Mutating a minibinder against a Roadblock/LAMTOR2 domain protein

The target was a Roadblock/LAMTOR2 domain-containing protein from a Chloroflexota bacterium.

Target sequence: MTSASDLHAGIQRLPGVTGAAVWRVGEIPTGDLGGRGGSIGPGLLSASIGTMEQAVETTGLGQIAEIWFVTQDTQCLALRSGQWQAVVIGGLELDVDNVRDSLTSLLAANDEPGA

Starting binder: NKSFVSAFAEFLRAAARDRGEEAKEVLAQAEIFFRMFLKIMFRLHSPDGKTYDITITKDGASLEEVKQ

Predicted starting complex, target first:
């Protein structure tokens, strides 16, 4: 059984990731968003993600699986797979497609007990 | 201008219609959220069993079905 701490460590090792947070659905996010998260602010980022999720849920359009943000100097990928939600942050050089694939695989592999 | 701000604001206002005072806070957060970003994409799993991508930039918003 994988803890959020172990999963966070694995996510943090992905190429180009400078900050990450991961949590089980319904739990308080834990992790370290790093220095690049400071230009966005982890609290504002979390609130912004929650606002988008709430808006989409209220309309009945469906459930958000992934959000990708781009700022002047930062890329942020937030995604959900099974019981896990994760946020990763990197610079504009971050290979988002590669990180998305790796992150999705990592979260899916840890979605079941004893996997 | 009119394309991005109008589309996004109308989307959020429609989404918040049933929330009263909470809706005011949601809209305020959305304005802050909007000012921070150059591009936003989000992926939806719809109740119809399909997946859609919504892309929002200053030039407007688009919706595309993600093929399997």
């Amino acid at each position: 059984m994988t803890s959020a701490s172990d999963l966070h460590a694995g996510i943090q090792r992905l190429p180009g990731v400078t900050g990450a947070a991961v949590w089980r659905v319904g739990e308080i996010p834990t992790g370290d968003l790093g220095g690049r998260g400071g230009s966005i602010g982890p609290g504002l980022l979390s609130a912004s993600i929650g606002t988008m999720e709430q808006a989409v849920e209220t309309t009945g359009l469906g459930q958000i699986a992934e959000i990708w943000f781009v700022t002047q100097d930062t890329q942020c990928l937030a995604l959900r797979s099974g019981q896990w939600q994760a946020v990763v942050i990197g610079g504009l050089e971050l290979d988002v497609d590669n990180v998305r694939d790796s992150l999705t695989s990592l979260l899916a592999a840890n979605d079941e007990p004893g996997a | 201008n009119k394309s991005f701000v109008s589309a996004f604001a109308e989307f959020l206002r429609a989404a918040a219609r049933d929330r009263g005072e909470e809706a005011k806070e949601v809209l305020a957060q959305a304005e802050i959220f909007f000012r921070m970003f150059l591009k936003i994409m989000f992926r939806l799993h719809s109740p119809d069993g399909k997946t859609y991508d919504i892309t929002i930039t200053k030039d407007g918003a688009s919706l595309e079905e993600v093929k399997q």

All structures and outcomes here were computed predictions, and none was measured in a lab.

With alanine 30 to methionine and phenylalanine 42 to arginine in place, the binder was predicted to underperform the starting design. Its Phe42, on the first strand, had nestled among target Met52, Val56, Ile64 and Ile67. The candidate could not be placed reliably, probably because arginine brought charge into that greasy patch, though the second-helix mutation may have contributed.

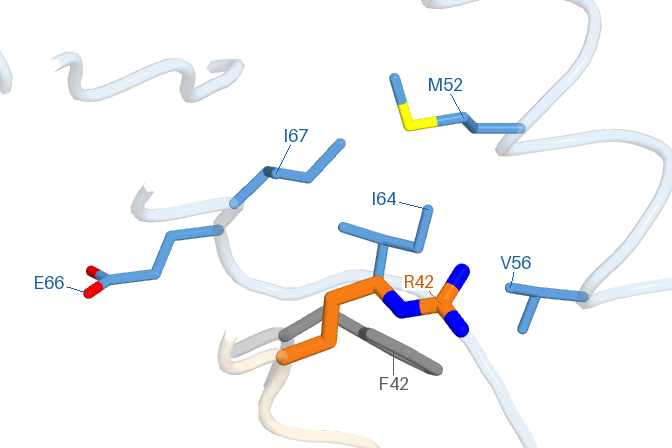
Phenylalanine 42 to arginine, old side chain gray and new orange, with target Met52, Val56, Ile64 and Ile67 in blue. Throughout, dashed lines are the polar contacts of just the one model drawn; the discussion ignores those that don't recur across predictions.

For isoleucine 32 to leucine, phenylalanine 33 to tyrosine, phenylalanine 42 to lysine and leucine 44 to serine, the prediction was a loss of affinity. No dependable complex emerged. Binder Leu44 had covered target Val56, Leu61 and Ile64, so two neighboring hydrophobic anchors turned polar together, a likely cause.

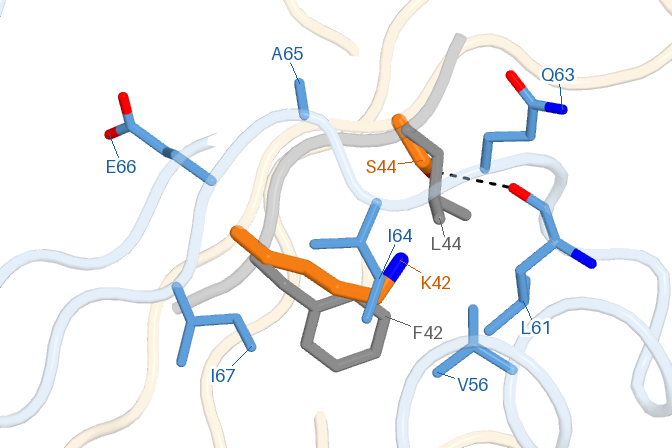
Phenylalanine 42 to lysine and leucine 44 to serine, with target Val56, Leu61, Ile64 and Ile67.

Leucine 44 to glutamate and histidine 45 to phenylalanine were expected to leave the binder holding less tightly. Binder His45 had made a backbone hydrogen bond with target Gln63. The new binding mode was uncertain, but a carboxylate facing target Leu61 and Ile64 would plausibly be costly to bury.

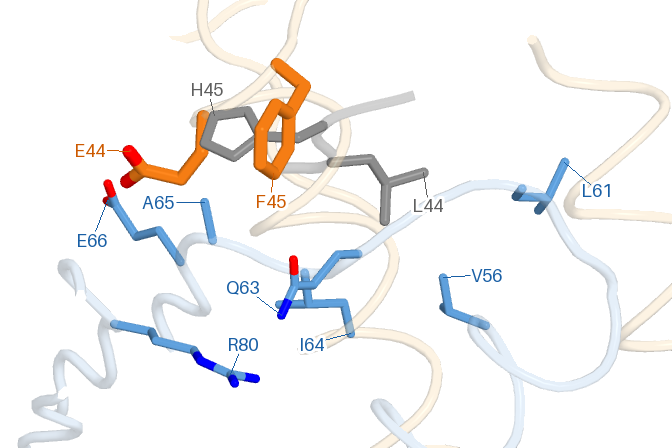
Leucine 44 to glutamate and histidine 45 to phenylalanine, overlaid on the earlier pose, with target Leu61, Gln63 and Ile64.

Checked in silico, phenylalanine 8 to leucine with alanine 15 to isoleucine looked like a wash. These first-helix positions lost their respective contacts with target Met52 and Ala55, while the binder shifted and its Leu38 reached target Gln72. Those helix contacts therefore seemed replaceable. The starting design remained the incumbent.

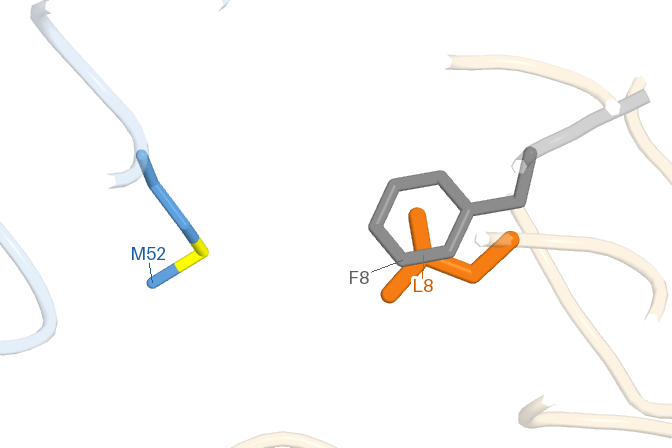
Phenylalanine 8 to leucine, with target Met52.

The candidate carrying phenylalanine 37 to isoleucine and leucine 38 to glutamate gained predicted affinity and became the incumbent. In the loop before the strand, Ile37 kept target Phe69 and added Met52, perhaps because a branched chain fitted better between them. Glu38 preserved the backbone bond to target Val70 and the contact with Thr71. The binder's first helix also gained contacts with target Ala55, Val56 and Thr59. Neither mutation was tested alone.

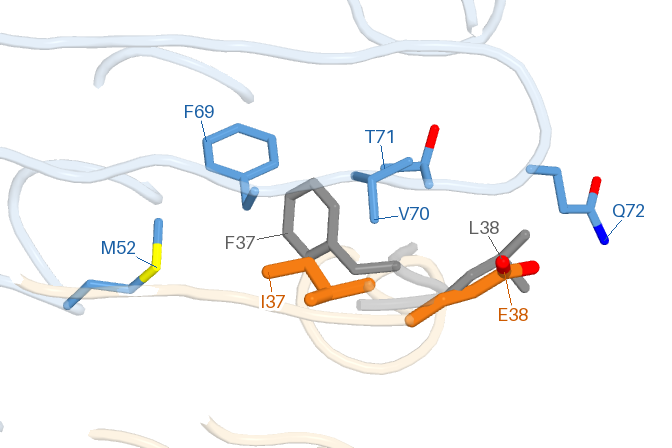
Phenylalanine 37 to isoleucine and leucine 38 to glutamate, with target Met52, Phe69, Val70 and Thr71.

Given alanine 16 to isoleucine, leucine 27 to isoleucine, phenylalanine 42 to tyrosine and isoleucine 54 to glutamate, the binder was expected to bind worse than the new incumbent. Position 42 lost target Val56, position 16 lost target Thr59, and the first helix's contacts rearranged. Tyrosine's hydroxyl may have suited the nonpolar pocket poorly.

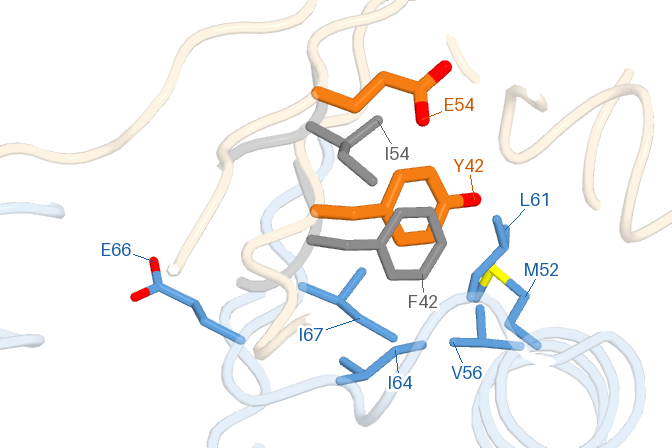
Phenylalanine 42 to tyrosine and isoleucine 54 to glutamate, with target Met52, Val56, Leu61 and Ile64.

With aspartate 18 to lysine and leucine 44 to isoleucine, the binder was predicted to underperform the incumbent. Loop residue Lys18 reached target Thr58, and Ile44 kept leucine's partners while adding target Gly62. However, first-helix contacts with target Val56, Thr59 and Leu61 disappeared. Branching close to the backbone at 44 may have disturbed nearby packing.

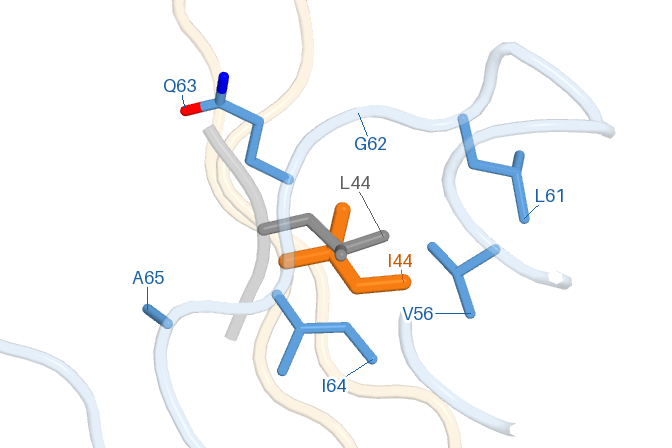
Leucine 44 to isoleucine, with target Val56, Leu61, Gly62 and Ile64.

For phenylalanine 33 to leucine, phenylalanine 34 to tyrosine, isoleucine 37 to threonine and isoleucine 40 to glutamine, the prediction was a large loss of affinity. Between them, the original residues had covered target Met52 and Phe69. Adding polar groups at three of these positions probably undermined that hydrophobic cluster, and no convincing binding mode remained.

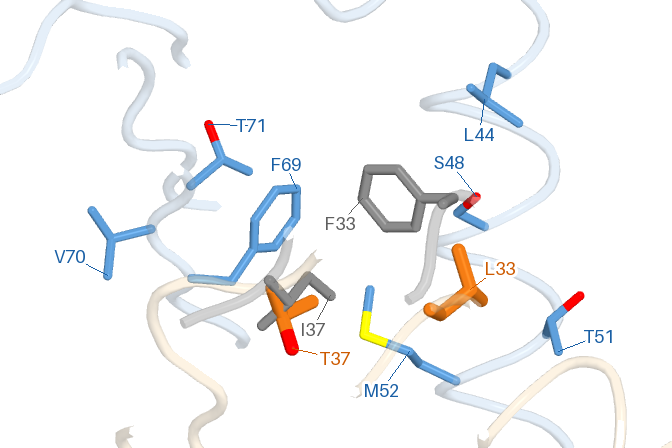
Phenylalanine 33 to leucine and isoleucine 37 to threonine, overlaid on the earlier pose, with target Ser48, Met52 and Phe69.

Arginine 19 to leucine, phenylalanine 42 to tyrosine, arginine 43 to valine and isoleucine 54 to glutamate left modelled binding far weaker. Val43 retained the backbone bonds to target Ala65 and Glu66, but Tyr42 only grazed target Glu66 and Ile67. The lost pocket packing seemed the likelier problem.

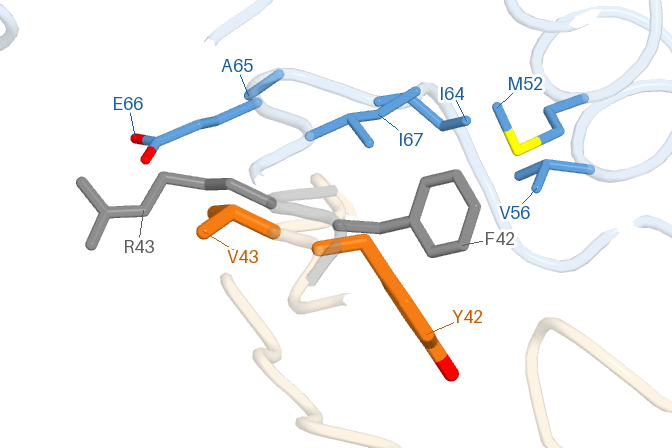
Arginine 43 to valine and phenylalanine 42 to tyrosine, with target Met52, Ala65, Glu66 and Ile67.

In silico, arginine 19 to glutamine, phenylalanine 33 to leucine, serine 46 to valine and proline 47 to glutamine looked like a downgrade. On the binder's second helix, Phe33 had spanned target Ile40, Leu44, Ser48 and Phe69. Leucine kept only Phe69 and the binder shifted, suggesting that the lost ring went uncompensated.

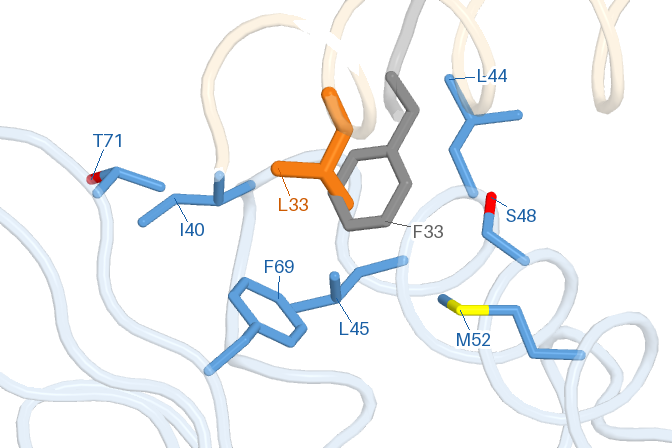
Phenylalanine 33 to leucine, with target Ile40, Leu44, Ser48 and Phe69.

The candidate carrying alanine 30 to isoleucine, isoleucine 40 to valine, phenylalanine 42 to tyrosine and arginine 43 to leucine lost a great deal of predicted affinity. The binder's shorter Val40 kept target Phe69 but lost Met52 and Ile67. Tyr42 stayed in the pocket and made a hydrogen bond to the backbone of target Met52, which perhaps could not repay hydroxyl burial and thinner packing. Leu43 kept both backbone partners, target Ala65 and Glu66, so intact strand pairing apparently was not enough.

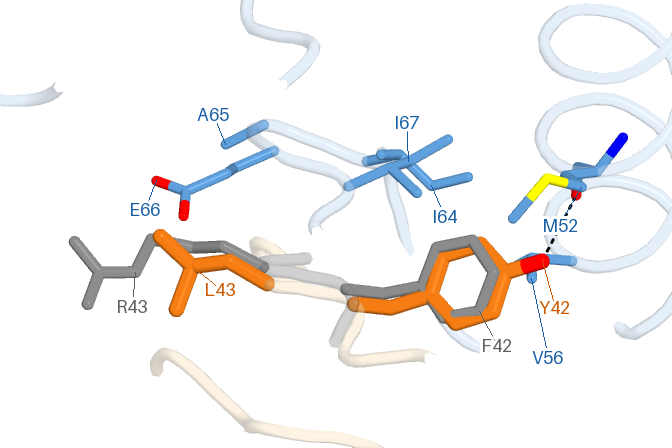
Phenylalanine 42 to tyrosine and arginine 43 to leucine, with target Met52, Val56, Ala65 and Glu66.

Given alanine 15 to asparagine, alanine 16 to leucine, glutamate 38 to glutamine and arginine 43 to proline, the binder was expected to bind far worse. Its placement became unreliable. Proline lacks an amide hydrogen, so it probably broke the pairing with target Ala65 and Glu66.

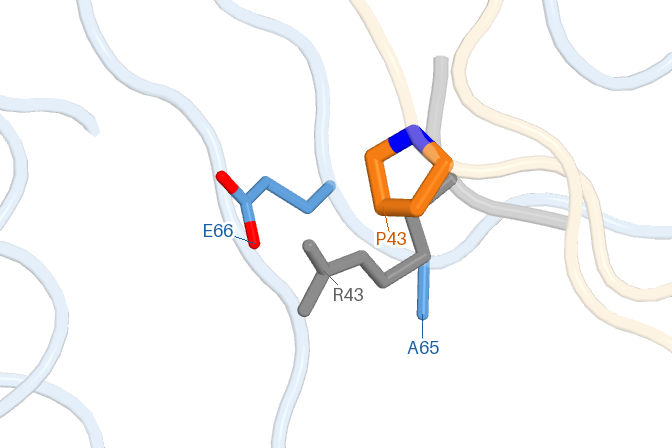
Arginine 43 to proline, with target Ala65 and Glu66.

With leucine 12 to glycine, alanine 15 to serine, valine 26 to methionine and leucine 44 to valine, the binder was predicted to underperform the incumbent. Val44 retained leucine's partners, but Gly12 gave up target Ala55, Val56 and Thr59, and Ser15 lost target Thr59 and Leu61. Reduced helix packing was a plausible cause.

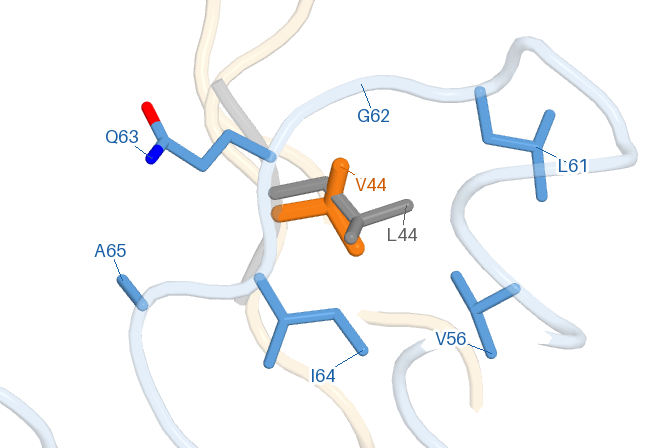
Leucine 44 to valine, with target Val56, Leu61 and Ile64.

For alanine 23 to lysine, methionine 36 to alanine, methionine 41 to phenylalanine and arginine 43 to lysine, the prediction was lower affinity. The mutated strand positions kept their backbone bonds, but Ala36 lost target Ile40, Lys43 stopped leaning on target Glu66, and some first-helix contacts vanished. No single cause stood out.

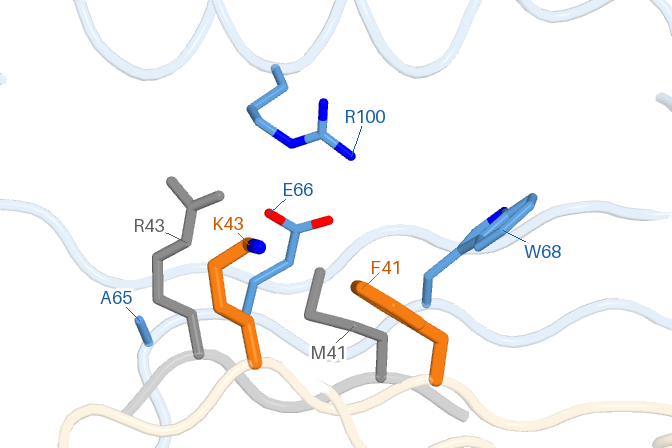
Arginine 43 to lysine and methionine 41 to phenylalanine, with target Glu66 and Trp68.

Alanine 9 to leucine, alanine 16 to glycine, methionine 36 to glycine and serine 46 to alanine left modelled binding about as tight, and the incumbent stayed. Gly16 lost target Thr59 and Gly36 lost target Ile40, so neither contact appeared essential.

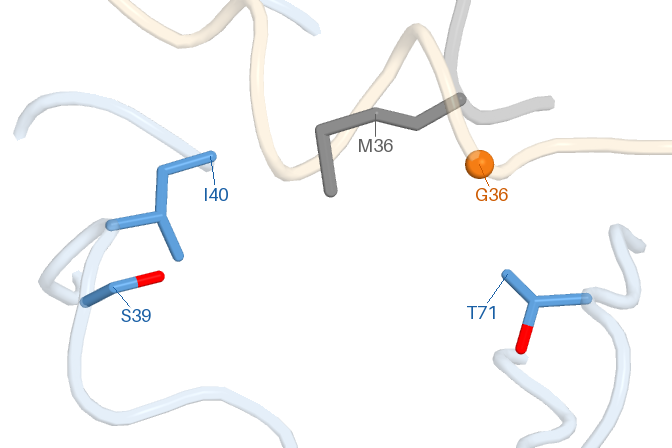
Methionine 36 to glycine, with target Ser39, Ile40 and Thr71.

Checked in silico, aspartate 18 to lysine, phenylalanine 33 to glutamine, lysine 39 to glutamate and methionine 41 to glutamate looked like a major upgrade, giving a new incumbent. Gln33 lay against target Leu44 and Ala47, making a hydrogen bond to Thr51 and a backbone hydrogen bond to Ser48. Those target hydroxyls plausibly suited glutamine's flexible polar side chain. Glu39 and Glu41 kept their backbone bonds and still rested against target Trp68, while Lys18 made no lasting contact. The gain could not be assigned to one mutation.

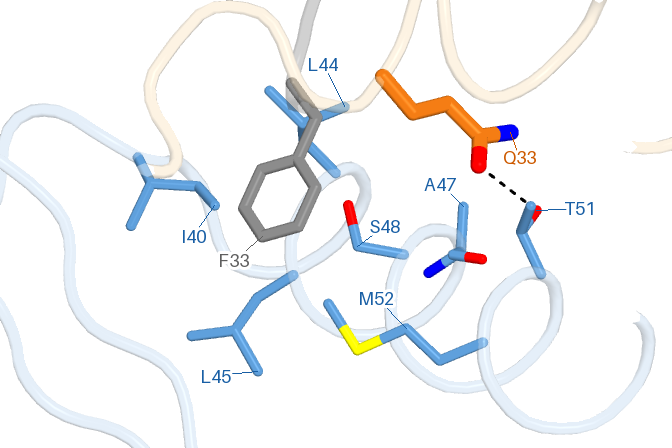
Phenylalanine 33 to glutamine, with target Leu44, Ala47, Ser48 and Thr51.

Given arginine 19 to lysine, valine 26 to glycine, glutamate 38 to aspartate and leucine 44 to proline, the binder was expected to bind far worse than that incumbent. No trustworthy complex formed. Proline likely distorted the strand while removing a hydrophobic anchor, and glycine removed the side chain that had met target Gln54 and Ala55.

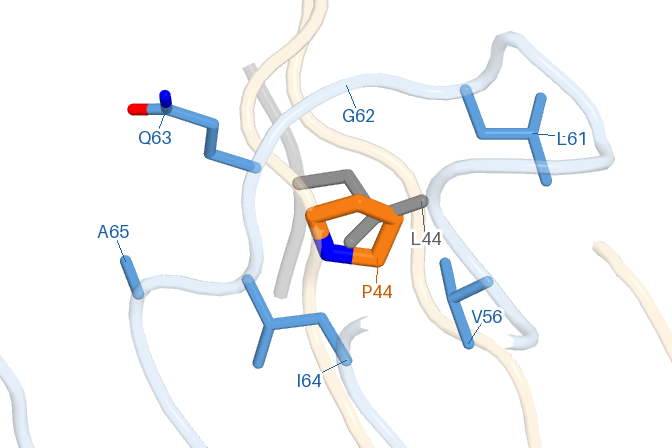
Leucine 44 to proline, with target Val56, Leu61 and Ile64.

The best design carried Lys18, Gln33, Ile37, Glu38, Glu39 and Glu41, and was predicted to bind far better than the start.

Final sequence: NKSFVSAFAEFLRAAARKRGEEAKEVLAQAEIQFRMIEEIEFRLHSPDGKTYDITITKDGASLEEVKQ

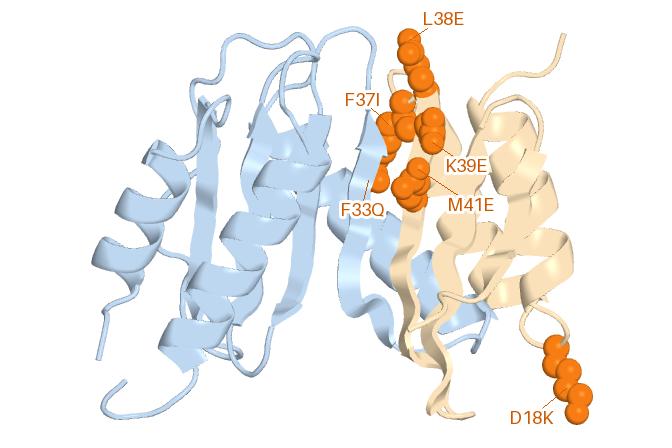
The final complex, target pale blue and binder pale orange, with side chains that differ from the start as orange spheres.

The predictions favored a binder strand, residues 38 to 45, hydrogen-bonded along the target backbone from Gln63 to Val70. Its hydrophobic face did best with Ile40 against target Met52 and Phe69, Phe42 against target Met52, Val56 and Ile67, and Leu44 against target Val56, Leu61 and Ile64. Glutamate was accepted at binder positions 38, 39 and 41. The favored combination also placed hydrophobic Phe34 and Ile37 near target Met52 and Phe69, and hydrogen-bonding Gln33 beside target Ser48 and Thr51. Candidates fared worse with proline in the strand, charge or tyrosine at 42, or polar or beta-branched residues at 44, although each of these came alongside other mutations.